# Side-chain swaps in an antibody against a Tepidimonas PepSY-family protein

The target is the peptidase propeptide and YPEB domain protein from Tepidimonas, possibly just one domain of it.

Target sequence: MALALTIAWPLAQADRALDHRRAREAVLAGEIRPLAEILQRVQPLLDGEIIATELEREHGRWVYEFKVLRSDGRVVEWSVDAREGNVLKTEVKRGKR

Starting antibody Fv: VH: QVQLKESGPGLVQPSQTLSLTCTVSGFSLTSYNVNWVRQATGRGLEWMGGVSYSGDTFYNSALKSRLTITRDTSKSQVFLKMHSLQSEDTATYYCARQIYSGSPYLDRIDAWGQGTTVTVSS VL: DIQMTQSPASLSASLGETVTIECRASEDIKRLLAWYQQKPGKSPQLLIYNADRLHTGVPSRFSGSGSGTQYSLKINSLQSEDVASYFCQHLLGIRYTFGGGTKLELK

A model of the two together, with the target as the first chain:
């Protein structure tokens, strides 16, 4: 029975996964900083493991969305401005592992 | 050597637009953020908004609809415009320098102007 | 916006006493908190940043502490020049709200 393979995949395919071409073009245009530079500023503020990263266009700005798994099992989504690394919003997701 | 100085009208009428200038010296606007903070007489400090070293602007949610912050880096000036003035906008207005670096734990507002008092006549 | 609640609103103390001022954030501000002193008729001045780091030139009788949502400013051995209003401020994100302030007076 090969049906199990199709069920395992809705989250990854529904993700606005990091589009490396769009991200590279935005960096070269000076519109955003590379992900590694943003993480240098933001990583010390996170209190968990990053389990997903997306780059999205929101309200006229580029935003990195980080999903962070805390030790208590909760997932917190961090919205971070991709130009300067400012934290815009944090949101607790009612996540199950 | 680091200095910020606010200037503008001392007396304005209701419904008019406030225009203030913050002139800085001893540092570059392309290396530091600048914030505007106001204080009504006998009251606390209210953060109004700011402009980042790269030129992005940020605003207090309550003021955003009538507040615009701009800058001219070649003149070392930051500007504040606020529309539709009311009597509760009577305050001393400060501009202040913010250190913003690769570490958030070094962020701070470390230098303030002397402030300029604006009275909105009722 | 993150709300900052400061207490007490006013405080009277004698020279040489130790005083403590409290500041509570509506959410975890990751120790991104500063304290300011404003003497009568003057602009605010930075005392403490990152919750517990003294700004250059600030006397060691000032100290800060706290984490998460709860923070304190402590003044040991109160001096007459410490008569001022004190404000906390968070620096998490892009909107930096202040506490309501504490006015410190001598008895």
């Amino acid at each position: 029975m090969a049906l199990a393979l199709t069920i395992a995949w809705p989250l990854a395919q529904a993700d606005r996964a990091l589009d490396h071409r769009r991200a590279r073009e935005a960096v070269l245009a000076g519109e955003i900083r590379p992900l590694a530079e943003i993480l240098q500023r933001v990583q010390p503020l996170l209190d968990g493991e990053i389990i997903a990263t997306e780059l999205e266009r929101e309200h006229g700005r580029w935003v990195y969305e980080f999903k962070v798994l805390r030790s208590d099992g909760r997932v917190v989504e961090w919205s971070v401005d991709a130009r300067e690394g400012n934290v815009l919003k944090t949101e607790v997701k009612r996540g199950k592992r | 050597q680091v200095q910020l100085k606010e200037s503008g009208p001392g007396l304005v009428q209701p419904s008019q637009t406030l225009s203030l200038t913050c002139t800085v010296s001893g540092f570059s606007l392309t290396s530091y953020n600048v914030n505007w903070v106001r204080q009504a007489t006998g009251r606390g400090l209210e953060w109004m908004g700011g402009v980042s070293y790269s030129g992005d602007t940020f605003y207090n949610s309550a003021l955003k609809s009538r507040l615009t912050i701009t800058r001219d880096t070649s003149k070392s000036q930051v500007f504040l415009k606020m529309h539709s003035l009311q009597s509760e906008d009577t305050a001393t207005y400060y501009c202040a320098r913010q250190i913003y670096s690769g570490s958030p734990y070094l962020d701070r507002i470390d230098a303030w102007g002397q402030g300029t008092t604006v009275t909105v006549s009722s | 916006d993150i709300q900052m609640t400061q207490s007490p609103a006013s405080l009277s103390a004698s020279l040489g006493e130790t005083v403590t001022i409290e500041c509570r954030a509506s959410e975890d501000i990751k120790r991104l908190l500063a304290w300011y002193q404003q003497k009568p008729g003057k602009s605010p001045q930075l005392l403490i940043y990152n919750a517990d780091r003294l700004h250059t030139g600030v006397p060691s009788r000032f100290s800060g502490s706290g984490s998460g949502t709860q923070y304190s400013l402590k003044i040991n051995s109160l001096q007459s020049e410490d008569v001022a209003s004190y404000f906390c401020q968070h620096l998490l994100g892009i909107r930096y709200t202040f506490g309501g302030g504490t006015k410190l007076e001598l008895k």

All structures here are models, and the effects on binding are estimated from them without any experimental test.

## The heavy-chain loops and target residues R41, R83 and E84

Q: What does H:S103N do, at a CDR-H3 serine that only grazes target R41?

A: The swap is predicted to strengthen binding, and this variant becomes the running best. Asparagine also just brushes R41, so direct contacts do not explain the gain. (H: and L: mark the antibody's heavy and light chains, unprefixed residues belong to the target, and each chain is numbered sequentially.)

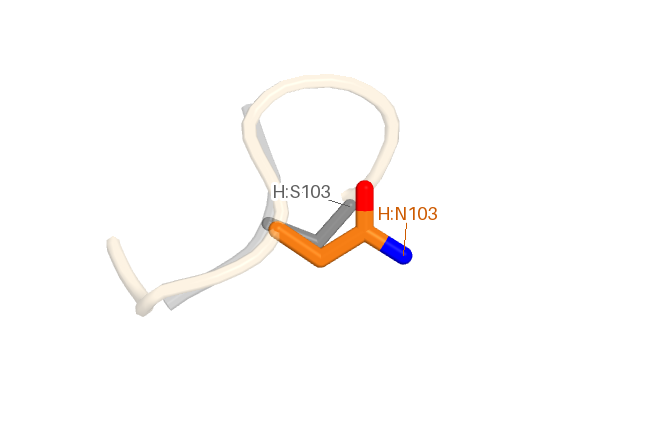
H:S103N is shown with the old side chain in gray and the new one in orange; target residues, blue in these close-ups, are too distant to be drawn here. The close-ups each come from a single predicted structure, whose polar contacts are dashed; only those that persist from model to model count as bonds in the text.

Q: H:D56 in CDR-H2 forms a salt bridge with R83 and rests against E84, close to the negative charges of both D81 and E84. How does H:D56H fare?

A: It comes out behind the running best in the prediction. Histidine lies against R83 and E84 but makes no salt bridge, and nearby H:S54 loses its hydrogen bonds to R83 and its close fit with E84. Pairing with R83 is probably worth more than relief from the neighboring acids.

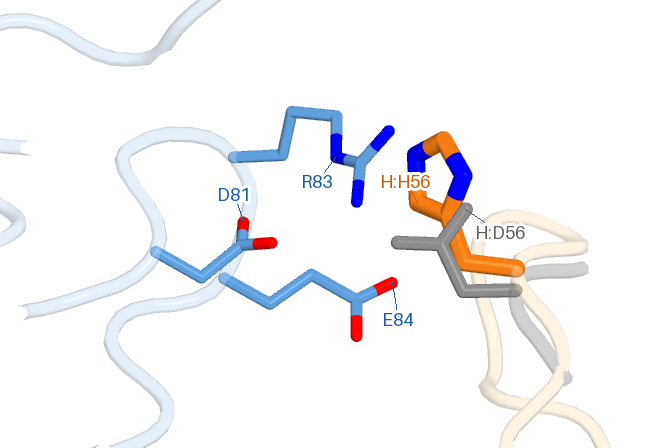
H:D56H is shown with target D81, R83 and E84.

Q: What about H:P104R, at the CDR-H3 proline that sits against R41 and L45 on a target helix?

A: The calculation strongly disfavors it. The variant cannot be placed reliably on the target, so its contacts are unknown. Plausibly, arginine brings a positive charge too near R41 while giving up a compact ring that fits the helix and stiffens the loop.

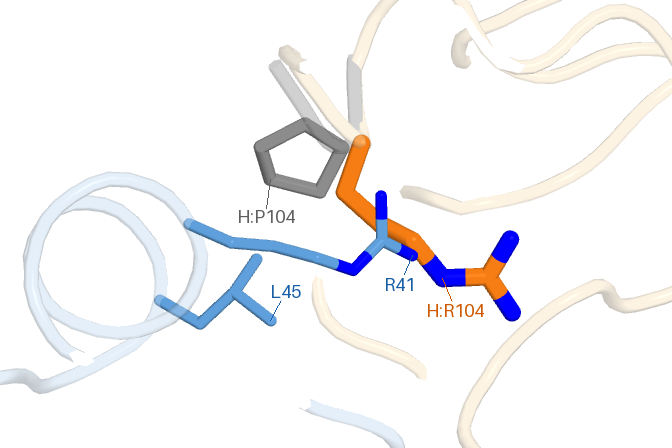
H:P104R is laid onto the earlier design's pose, with target R41 and L45.

Q: H:F58 in CDR-H2 makes only glancing contact with R61, E84 and N86. What happens with H:F58V?

A: The modelled interaction gets weaker. Valine has no consistent contact with the target, and H:S54 loses its backbone hydrogen bond to R83 and its close fit with E84. The aromatic ring may help seat CDR-H2 more than its light contacts suggest.

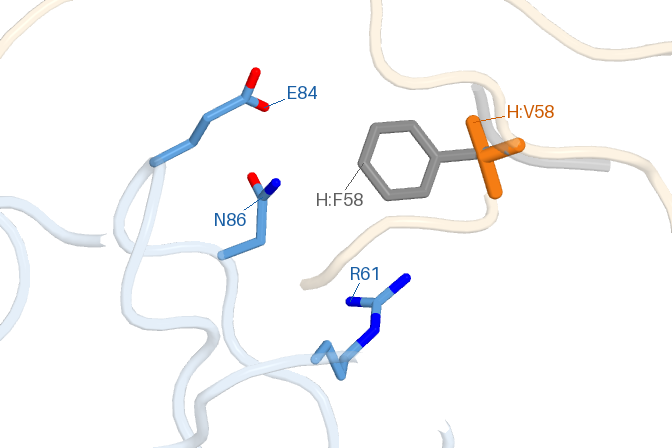
H:F58V is shown with target R61, E84 and N86.

Q: How does H:S54Y turn out, at a CDR-H2 serine that hydrogen-bonds to R83 and E84 and nestles against the latter?

A: The result is a large predicted loss. Tyrosine still touches both residues, but the hydrogen bonds are gone. Although both side chains carry a hydroxyl, serine holds it near the backbone, which is probably where this target loop needs it.

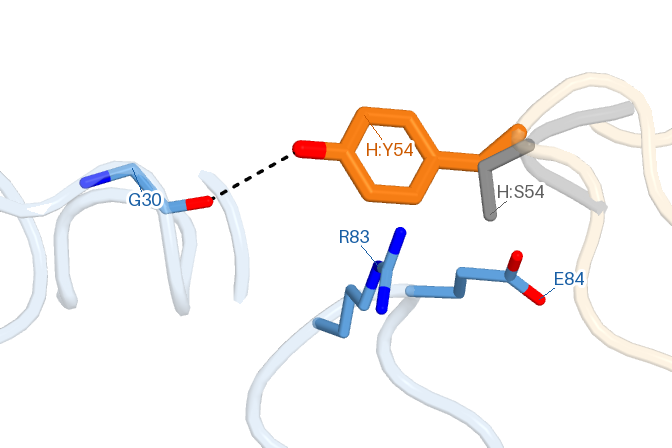
H:S54Y is shown with target G30, R83 and E84.

## CDR-L1 and the W78 surface

Q: L:K30 lies against W78 in the running best, and in the starting model it also has a salt bridge to D47. What does L:K30F bring?

A: It is predicted to weaken binding sharply, and no dependable bound arrangement emerges. Lysine can lay its flexible carbon chain along a tryptophan while keeping its charge near an acid or in water. A rigid, uncharged ring probably cannot fill both roles.

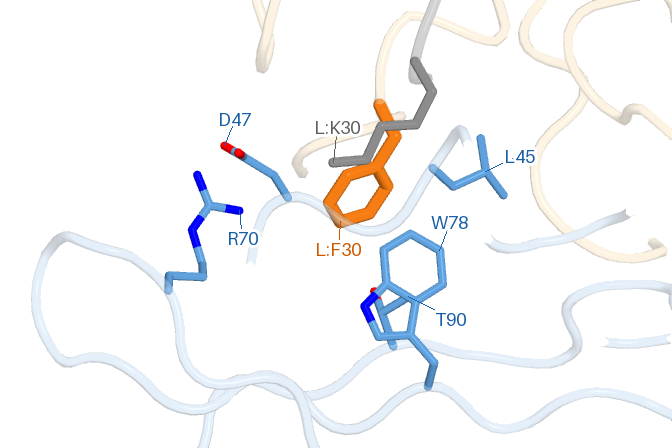
L:K30F is shown with target L45, D47, R70, W78 and T90.

## The heavy chain between R41 and the E84 loop

Q: H:S101 in CDR-H3 hydrogen-bonds to R41 through its backbone. What is the effect of H:S101Y?

A: The variant falls far behind in the prediction, with no trustworthy model of the complex. A backbone bond needs no particular side chain, but it does need the right loop shape, which a bulky ring may disturb.

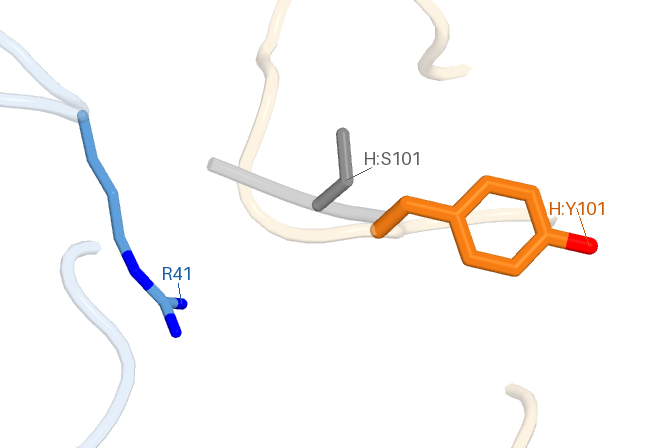
H:S101Y is shown with target R41.

Q: H:Y100 in CDR-H3 fits against R41, E84 and N86, with hydrogen bonds to R41, N86 and the backbone of E84 and N86. Where does H:Y100T land?

A: Predicted binding is about unchanged, and the running best keeps its tyrosine. Threonine only skims R41. Elsewhere, H:S54 gains a backbone hydrogen bond to E84, while H:D56 stops resting against that residue. These shifts do not clearly explain why losing the tyrosine's network costs so little, a reminder that a well-connected residue can still be replaceable.

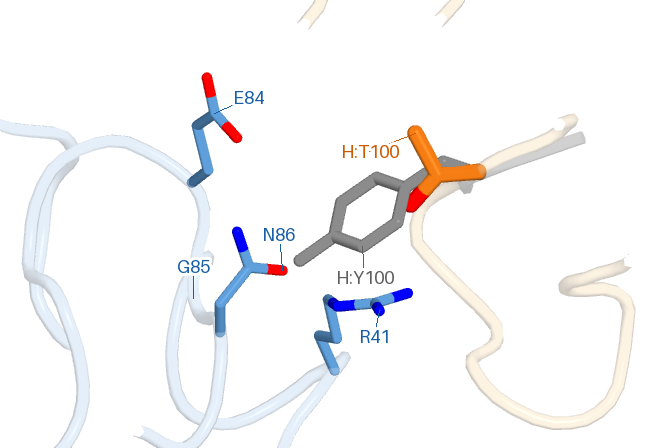
H:Y100T is shown with target R41, E84, G85 and N86.

Q: And H:Y53E, at the CDR-H2 tyrosine that leans on E84?

A: The modelled interaction gets much weaker. Glutamate hardly reaches E84, and the same shifts at H:S54 and H:D56 appear as with H:Y100T, so they are unlikely to be the cause. More likely, the swap removes a useful aromatic surface and adds negative charge beside an acidic residue.

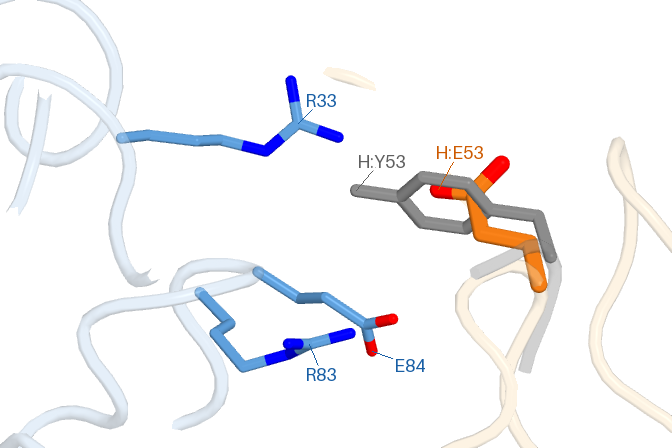
H:Y53E is shown with target R33, R83 and E84.

## CDR-L3 and the stretch from N86 to T90

Q: L:G93 in CDR-L3 has only faint contact with N86 and V87. What follows from L:G93I?

A: The calculation favors it, and the running best now carries H:S103N/L:G93I. Isoleucine settles against V87 and T90, probably covering surface that glycine leaves bare; both residues offer methyl groups suited to a hydrophobic partner.

Other contacts move too. H:T57 gains a backbone hydrogen bond to R61, H:F58 closes up against R61, and the backbone bond of H:S54 switches from R83 to E84. H:D56 eases away from E84, and L:I94 from N86. Some of the predicted gain may come from this reseating.

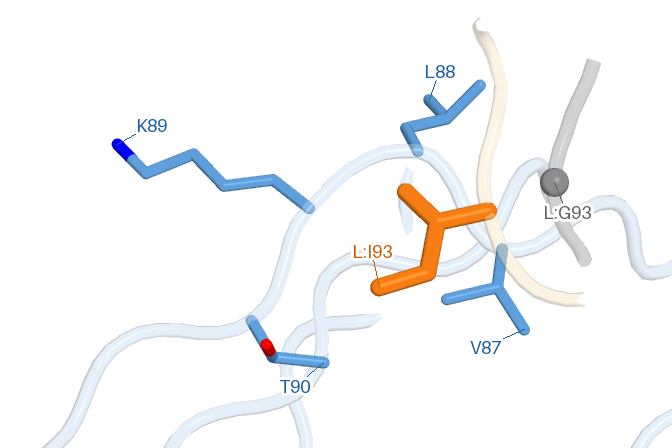
L:G93I is shown with target V87, L88, K89 and T90.

## CDR-H3 beside R41

Q: How does H:S101K compare, at the serine whose backbone bonds to R41?

A: It is a predicted loss against the new running best. Lysine preserves the backbone bond to R41, but H:S54 loses its own to E84. Taken with H:S101Y, this suggests that the position prefers a small side chain, though the contacts reveal no direct cause.

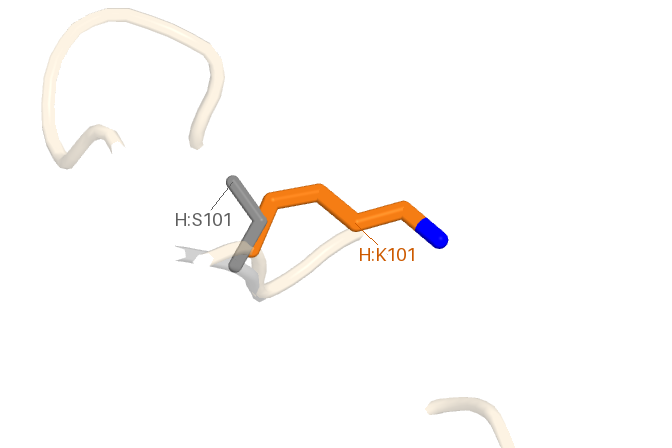
H:S101K is shown with no target residue near enough to be drawn.

## CDR-L3 against W78

Q: L:L92 in CDR-L3 rests on W78, in a target strand. What does L:L92Y do?

A: The swap is heavily disfavored by the calculation, and the variant's position on the target is uncertain. Tyrosine is longer and flatter than leucine and has a polar tip, so it may not fit this hydrophobic spot.

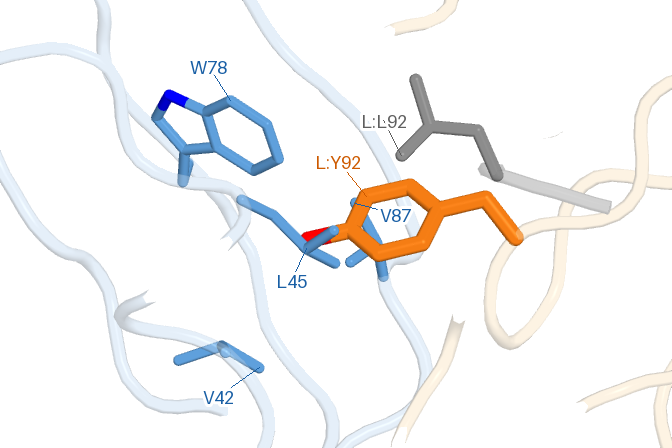
L:L92Y is laid onto the earlier design's pose, with target V42, L45, W78 and V87.

Q: What about L:L92V, at the same leucine on W78?

A: This variant comes out behind in the prediction, though by less than the tyrosine. Valine no longer reaches W78 and only brushes V87. L:K30 also loses its contact with W78, and L:I93 its contact with T90. With both a larger and a smaller residue trailing, leucine seems to have the right size to support this patch.

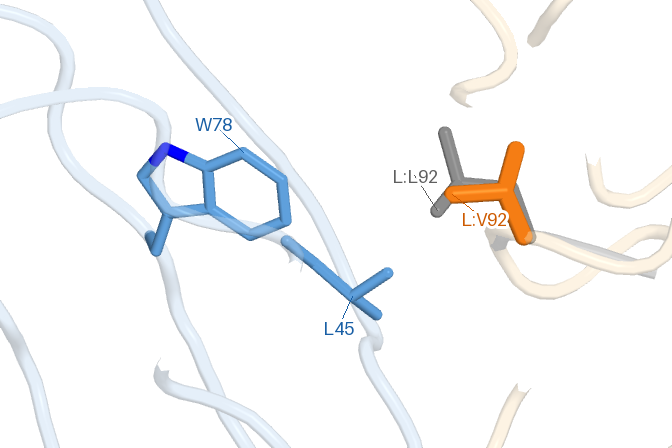
L:L92V is shown with target L45 and W78.

## The helix face at R41 and L45

Q: What happens with H:P104D, at the proline lying against R41 and L45?

A: It is predicted to weaken binding. Aspartate makes a backbone hydrogen bond to R41 but no salt bridge, and the L45 contact disappears. H:Y100 trades its hydrogen bond to R41 for one to R33, the backbone of H:G102 also bonds to R33, and H:Y105 moves against R41. H:S54 loses its backbone bond to E84, and H:F58 its contact with N86.

Since both charges fare worse here, proline's shape and nonpolar surface probably matter most. The larger predicted loss with arginine would fit added repulsion from R41.

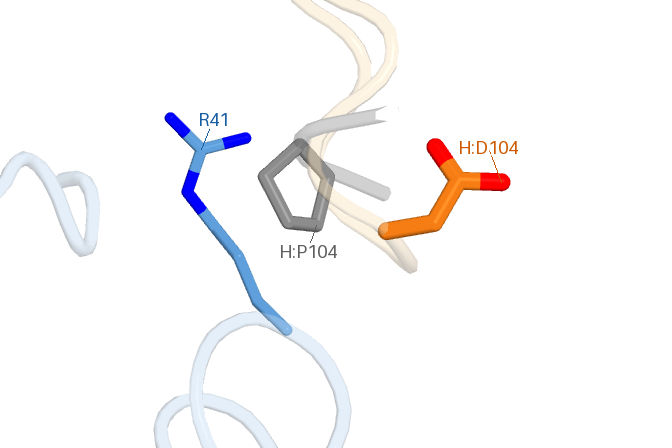
H:P104D is shown with target R41, the old binder laid onto the new pose.

Q: L:L32 in CDR-L1 sits against L45. How does L:L32H do?

A: The modelled interaction gets far weaker. Histidine keeps only a marginal contact with L45. Two leucines bury nonpolar surface well together, and a polar ring is probably a poor substitute.

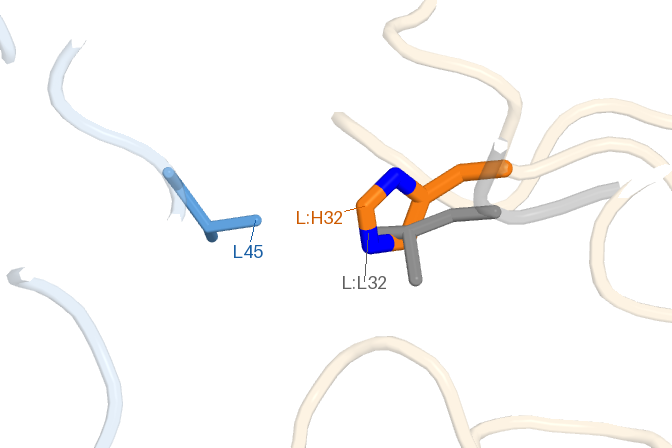
L:L32H is shown with target L45.

## The resulting design and the target's preferences

The best design overall is H:S103N/L:G93I. It shows a large predicted gain over the start, and its interface is modelled with moderate confidence.

Final antibody Fv: VH: QVQLKESGPGLVQPSQTLSLTCTVSGFSLTSYNVNWVRQATGRGLEWMGGVSYSGDTFYNSALKSRLTITRDTSKSQVFLKMHSLQSEDTATYYCARQIYSGNPYLDRIDAWGQGTTVTVSS VL: DIQMTQSPASLSASLGETVTIECRASEDIKRLLAWYQQKPGKSPQLLIYNADRLHTGVPSRFSGSGSGTQYSLKINSLQSEDVASYFCQHLLIIRYTFGGGTKLELK

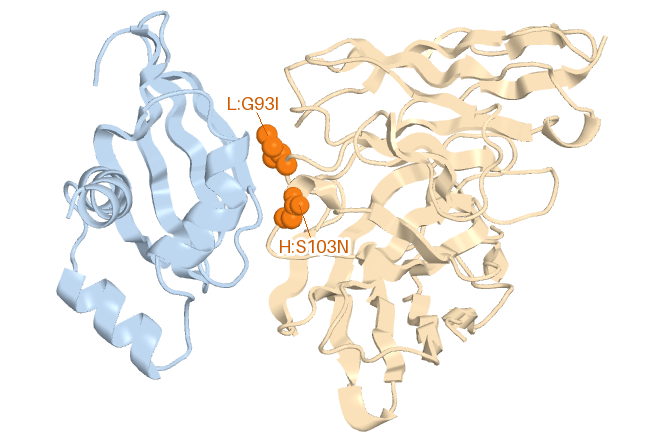
The whole final complex shows the target in pale blue and the binder in pale orange, with the side chains changed by H:S103N/L:G93I as orange spheres.

The predictions favor well-fitted nonpolar contacts across L45, W78, V87 and T90. That means leucine at L:32 and L:92, proline at H:104, the flexible lysine at L:30, and isoleucine rather than glycine at L:93.

Around R83 and E84, they favor a small hydrogen-bonding residue at H:54, an acid at H:56 to pair with R83, and aromatic rings at H:53 and H:58. Near R41, they prefer a small residue at H:101 and, for unclear reasons, asparagine at H:103. H:D107 forms a salt bridge with R41 in both the starting and final models but is never varied. H:100 accepts threonine about as well as tyrosine.

The calculations argue against new aromatic bulk at H:54, H:101, L:30 and L:92, and against shrinking H:58 or L:92. They also disfavor lysine at H:101, either charge at H:104, an acid at H:53 beside E84, and a polar ring at L:32 facing L45.